Binding a minibinder to citrate lyase acyl carrier protein

A phenylalanine near the start of a helix is the most distinctive residue of this site on citrate lyase acyl carrier protein from Bacillota. Farther along the same helix, arginines and a glutamate form a charged surface. The binder is a 92-residue miniprotein. All structures and effects on binding described here are computed, and none has been tested by experiment.

Target sequence: MERKERVISKAAKAGSLESNDLMIMIEPSDKLDITLNSVVKEQYGDMILKAVNEVLEDEGVTKANIVIDDKGALDFTIRARMRTAIERSQNEL

Starting binder: SPADEAELRRLRIFLRFLRNLLEQLPKLPKIPHEQLRSVLAEMRPDVPPAAEEPYRKLQEAASQPDIPMETLLAVIEDVEDDLEDIIEERFG

Structure prediction before any mutation:
């Protein structure tokens, strides 16, 4: 079993707007839309989006509206927050 | 079962986090203690009971301000091995 599809069922968020962190907000959608607001967007925006897209592919998420507010998060933080946001967007009960 | 699926998913999230740390931490000039502690704290509610001891071991190591990078990486490898064993025992 190499591929699964995860459906984003409700709005969720992970992270914070503190320095060296990022806030990720995710909600259901019929397509994949990612909006990146980053204090380092010019220099590192592509790298942030690569990490985000790799997590989305790994989790099988192809339909979501995602808004990212980055204040200088490291790669492992970006990936961890994206996975947490996806997990929190699942129906839990 | 839905409970088993959620547990496995959360164990895998923790496992992937550890693997990413092992890949990324050696590339950094020093251990980013504040970010590491912050991420661990946010993850805590999602850590299944079966992984509480591995989580605590990592959290304790990450909170040591003078821990050498090599020692932290060794702890992360041990915690990764523990999670792999837990997943195999419970879902193998």
């Amino acid at each position: 079993m190499e591929r699964k599809e995860r459906v984003i069922s409700k709005a969720a968020k992970a992270g914070s707007l503190e320095s060296n962190d990022l806030m990720i907000m995710i909600e259901p959608s019929d397509k994949l839309d990612i909006t990146l607001n980053s204090v380092v967007k010019e220099q590192y925006g592509d790298m942030i989006l690569k990490a985000v897209n790799e997590v989305l592919e790994d989790e099988g998420v192809t339909k979501a509206n995602i808004v990212i507010d980055d204040k200088g998060a490291l790669d492992f933080t970006i990936r961890a927050r994206m996975r947490t946001a996806i997990e929190r967007s699942q129906n839990e009960l | 079962s839905p409970a088993d699926e959620a547990e496995l998913r959360r164990l895998r999230i923790f496992l992937r986090f550890l693997r990413n740390l092992l890949e990324q931490l050696p590339k950094l000039p020093k251990i980013p203690h504040e970010q590491l502690r912050s991420v661990l704290a946010e993850m805590r509610p999602d850590v299944p009971p079966a992984a509480e001891e591995p989580y605590r071991k990592l959290q304790e190591a990450a909170s040591q301000p003078d821990i050498p990078m090599e020692t932290l990486l060794a702890v992360i490898e041990d915690v990764e091995d523990d999670l792999e064993d837990i997943i195999e025992e419970r879902f193998g």

The starting binder meets the target with its first two helices and the loop between them. Its N20, L21, P32, Q35, L36 and V39 surround the phenylalanine, target F76, while its R9, R10, R16 and E42 form salt bridges. Each mutant is made from, and compared with, the best design so far, called the working design.

The predicted effect of L21Q on binding is strongly unfavorable. Binder L21, in helix 1, rests against target F76, and with glutamine there the model finds no reliable placement for the binder. A polar amide is probably a poor substitute for leucine beside the aromatic ring.

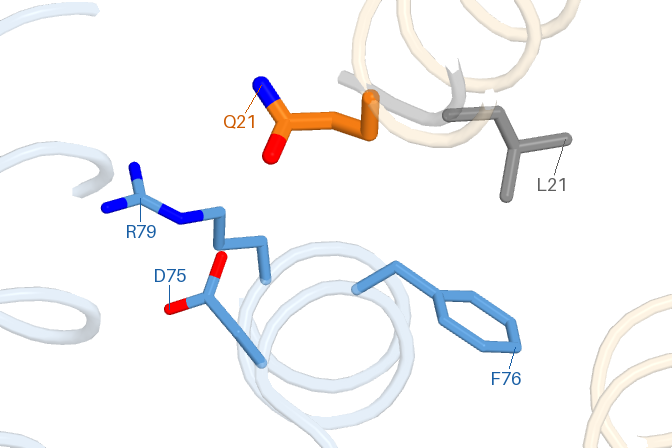
Binder change L21Q near target D75, F76 and R79, with the old side chain gray, the new one orange and target residues blue. Only one of the repeated predictions is pictured each time, with dashes for its possible hydrogen bonds; the text goes by what most predictions agree on, which may be fewer bonds.

Were the binder to take on Q35Y, the expected result would be a large loss of binding. Binder Q35, in helix 2, hydrogen-bonds to target T77 and to the backbone of target N20 and L74, and also touches F76. The mutant has no dependable bound structure. Tyrosine is likely too bulky here, and it cannot reproduce the amide's hydrogen bonds.

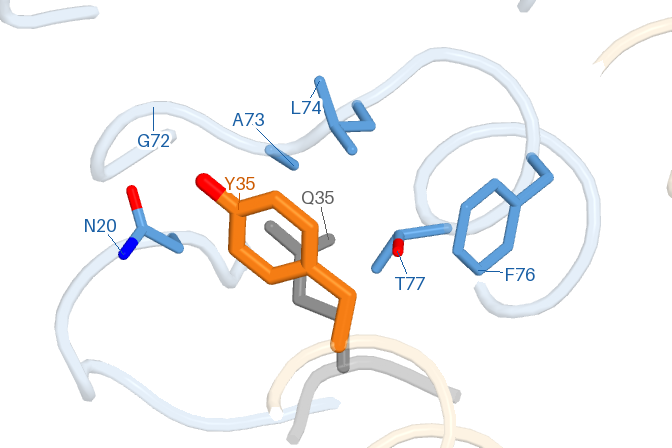
Q35Y among target N20, L74, F76 and T77.

Relative to the working design, R9M reduces predicted binding. Binder R9, in helix 1, forms a salt bridge with target E87, although it also lies against the like-charged target R6. The mutant's docking is uncertain, but the outcome suggests that the bridge is worth more than relief from that repulsion.

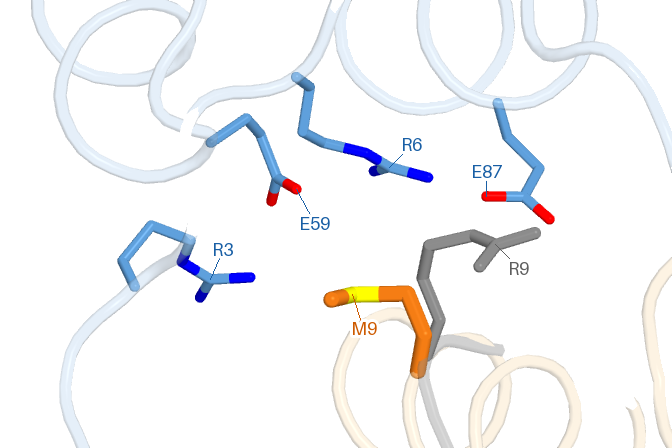
R9M with target R3, R6, E59 and E87.

R9E is expected to weaken the complex greatly. Again no trustworthy arrangement emerges. Reversing the charge gives up the bridge to target E87 and may add repulsion from nearby acidic groups, which would explain a heavier penalty than with neutral methionine.

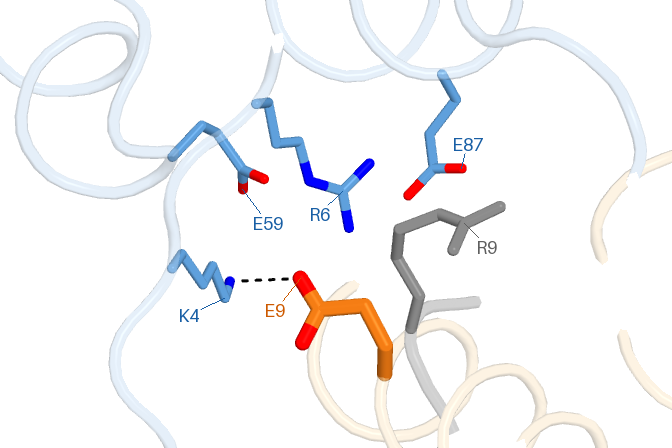
R9E with target K4, R6, E59 and E87.

For E42K, the computed effect on binding is severely unfavorable. Binder E42, in helix 2, pairs with target R81 and R88, contacts A14 and hydrogen-bonds to the backbone of G15. The lysine mutant cannot be placed with confidence, plausibly because it brings a positive charge to two arginines.

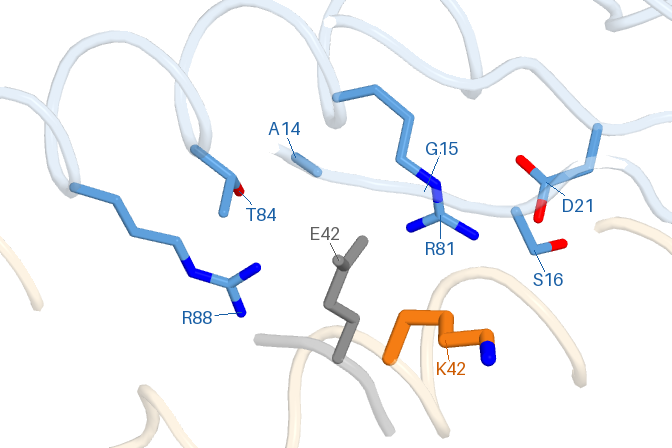
E42K near target A14, G15, R81 and R88.

With P32V, the binder would be predicted to lose much of its binding. Binder P32 sits in the connecting loop against target L74 and F76, and the mutant's position on the target is unresolved. Since valine is also nonpolar, the loss may reflect proline's ring shape or its restraint of the loop.

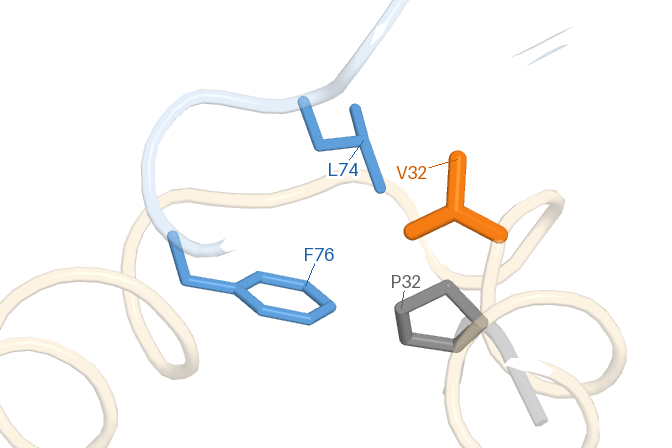
P32V laid onto the earlier design's pose, beside target L74 and F76.

R16A improves modeled binding over the working design. Binder R16, in helix 1, bridges to target D58 but presses against the positively charged target R83. Alanine gives up the bridge and still touches R83, so removing the repulsion apparently outweighs the lost ion pair. R16A is carried forward.

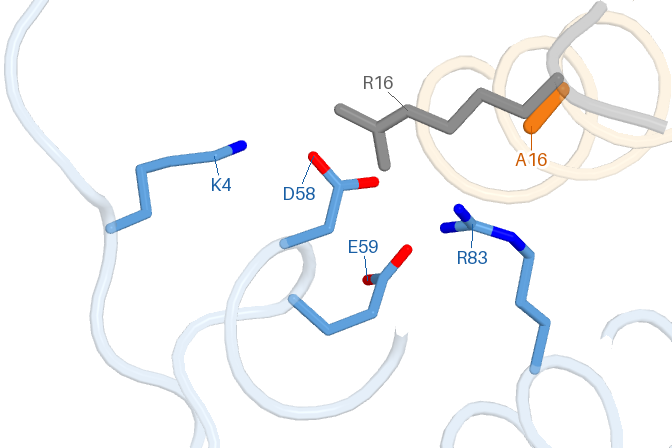
R16A with target K4, D58, E59 and R83.

L21N is expected to weaken the new complex sharply. It replaces the leucine that lies on target F76, and no convincing binding mode remains. Two amides of different lengths have now fared alike, which points to a need for nonpolar surface here.

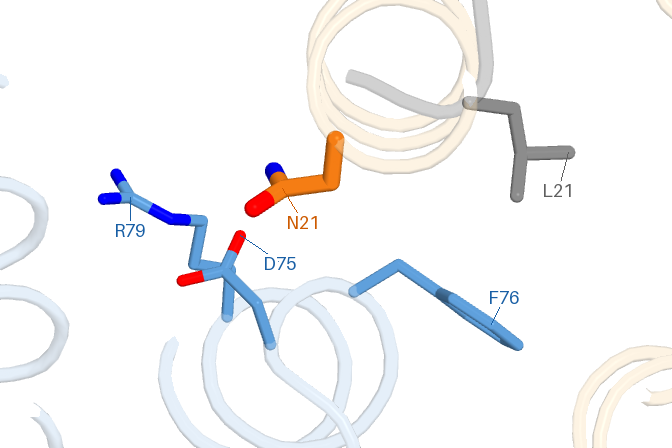
L21N superimposed on the earlier design's pose, with target D75, F76 and R79.

The modeled effect of R10N on binding is unfavorable. Binder R10, in helix 1, lies along target E87 and forms a salt bridge with it, whereas the shorter, neutral asparagine hardly reaches it. Binder R9 also loses contact with target R6. Arginine's length and charge both seem useful.

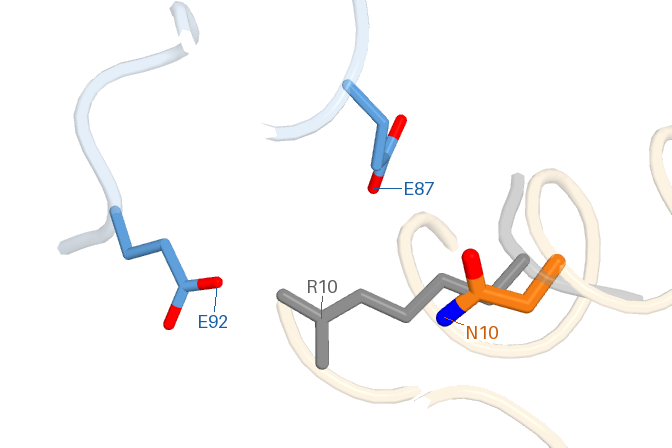
R10N beside target E87 and E92.

Were V39Q introduced, predicted binding would fall steeply. Binder V39, in helix 2, meets target F76 and T77 in the starting complex, and the mutant yields no well-defined complex. Glutamine is probably too long and too polar for this close-fitting spot.

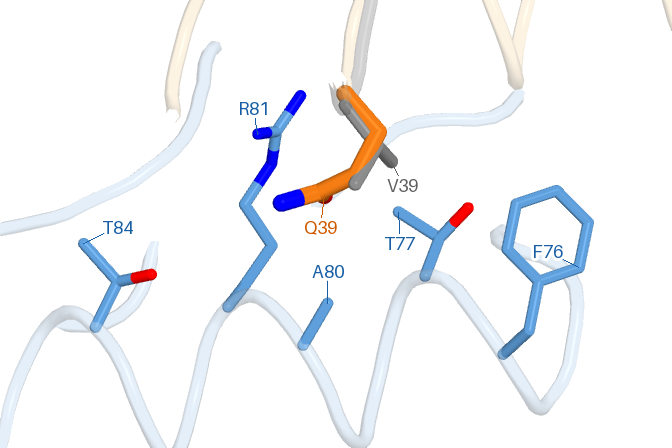
V39Q facing target F76, T77, A80, R81 and T84.

Compared with the working design, L36I improves computed binding. At this helix 2 position, leucine and isoleucine both touch target F76. Elsewhere, binder F17 gains contact with target F76, binder V39 reaches target A80, and binder Q24 hydrogen-bonds to target D75, while binder R9 parts from target R6. Branching nearer the backbone may let the neighbors settle more closely. L36I joins R16A in the working design.

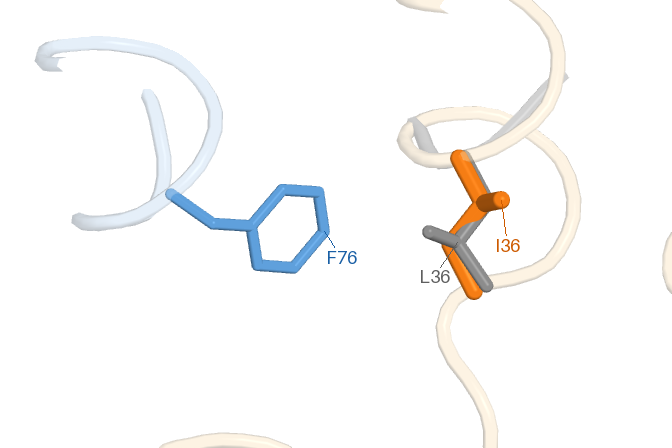
L36I against target F76.

D46L is expected to strengthen the complex greatly. In the working design, binder D46 in helix 2 forms a salt bridge with target R88; leucine instead leans on target E87. Binder E42 gains contact with target T84 and loses a backbone hydrogen bond with R88, and binder R9 returns to target R6. Charged side chains have nonpolar stems, and covering that of E87 may be worth more than an ion pair. D46L is kept.

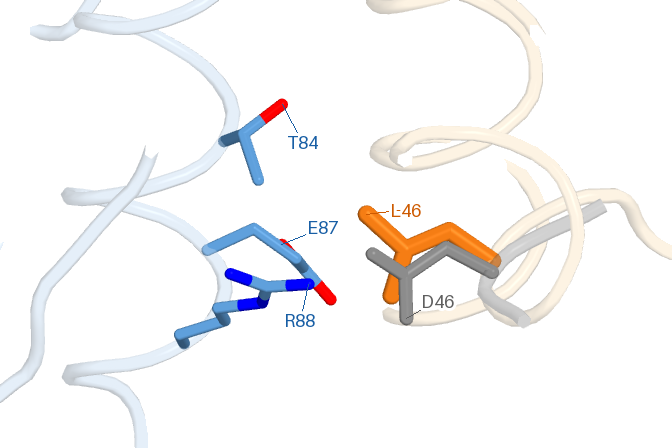
D46L with target T84, E87 and R88.

The predicted effect of V39E is heavily unfavorable to binding. Binder V39 now sits on target T77 and A80, and glutamate leaves the binder without a credible fit. As with glutamine, the likely cost is forcing a longer polar group into a snug contact.

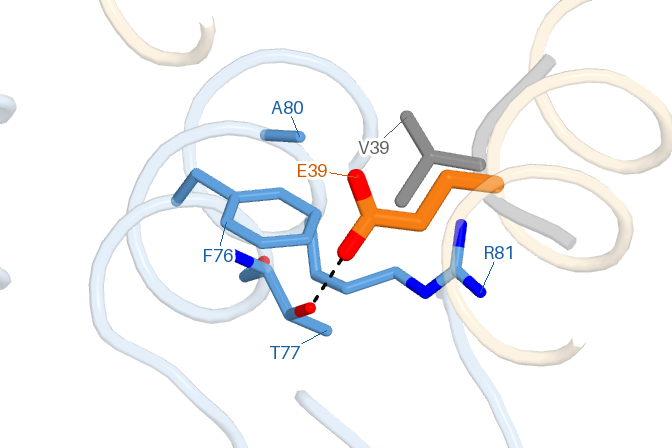
V39E facing target F76, T77, A80 and R81.

If the present working design took on R9E, the expected result would be a loss of binding. This time contacts can be read: the glutamate pairs with target R6, but it forfeits the bridge to E87 and approaches the like-charged target E59. That trade appears to be a poor one, consistent with the earlier changes at this position.

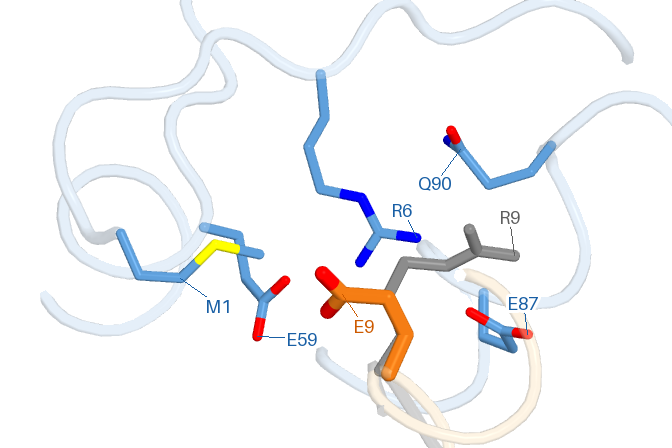
R9E near target R6, E59, E87 and Q90.

L83I does essentially nothing to predicted binding. Binder L83 lies in helix 4, where neither it nor isoleucine makes lasting contact with the target, which probably accounts for the indifference. The working design keeps leucine.

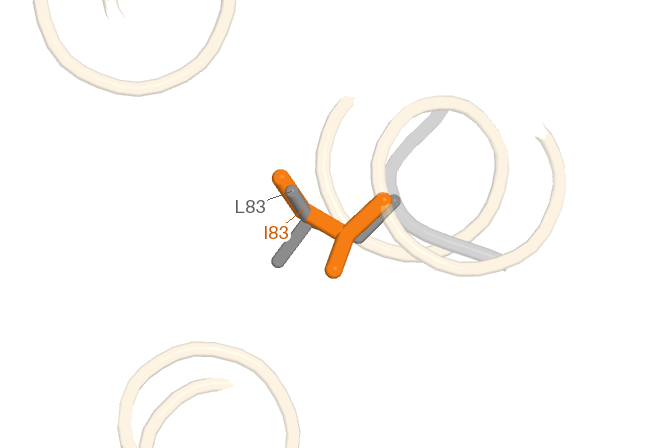
L83I in the binder, with no target residue close enough to be drawn.

E42I is expected to weaken the complex severely. Isoleucine still touches target R81, but the salt bridges to R81 and R88, the hydrogen bond to G15 and the contacts with A14 and T84 disappear. A renewed contact between binder V39 and target F76 does not compensate. Taken with E42K, this suggests that the position needs its carboxylate.

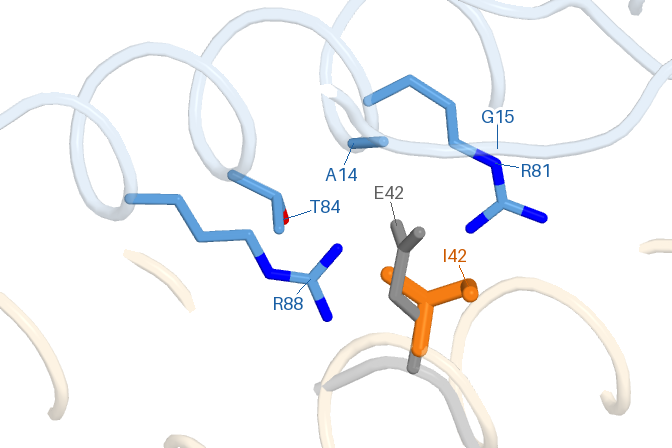
E42I among target A14, G15, R81, T84 and R88.

The best design of the series is R16A+L36I+D46L. Its interface is modeled with confidence, and its predicted binding is far better than that of the starting binder.

Final binder: SPADEAELRRLRIFLAFLRNLLEQLPKLPKIPHEQIRSVLAEMRPLVPPAAEEPYRKLQEAASQPDIPMETLLAVIEDVEDDLEDIIEERFG

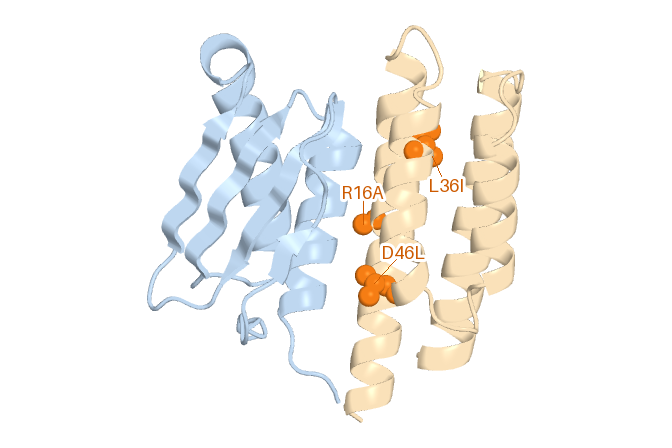
The whole final complex, with the target pale blue, the binder pale orange and the side chains of R16A+L36I+D46L as orange spheres.

The predictions favor a binder that encloses target F76 in closely fitted nonpolar side chains, here binder F17, L21, P32 and I36, with the compact V39 on target T77 and A80. They also favor specific polar partners: glutamine at binder position 35 beside target N20 and L74, glutamate at 42 for target R81 and R88, and arginines at 9 and 10 for target E87. Some salt bridges are dispensable, since alanine is preferred to arginine at binder position 16, next to target R83, and leucine to aspartate at 46. The binder changes to avoid are polar side chains at 21 or 39, a bulky aromatic at 35, valine in place of the loop proline, and removal or reversal of the charges that pair with target R81 and E87.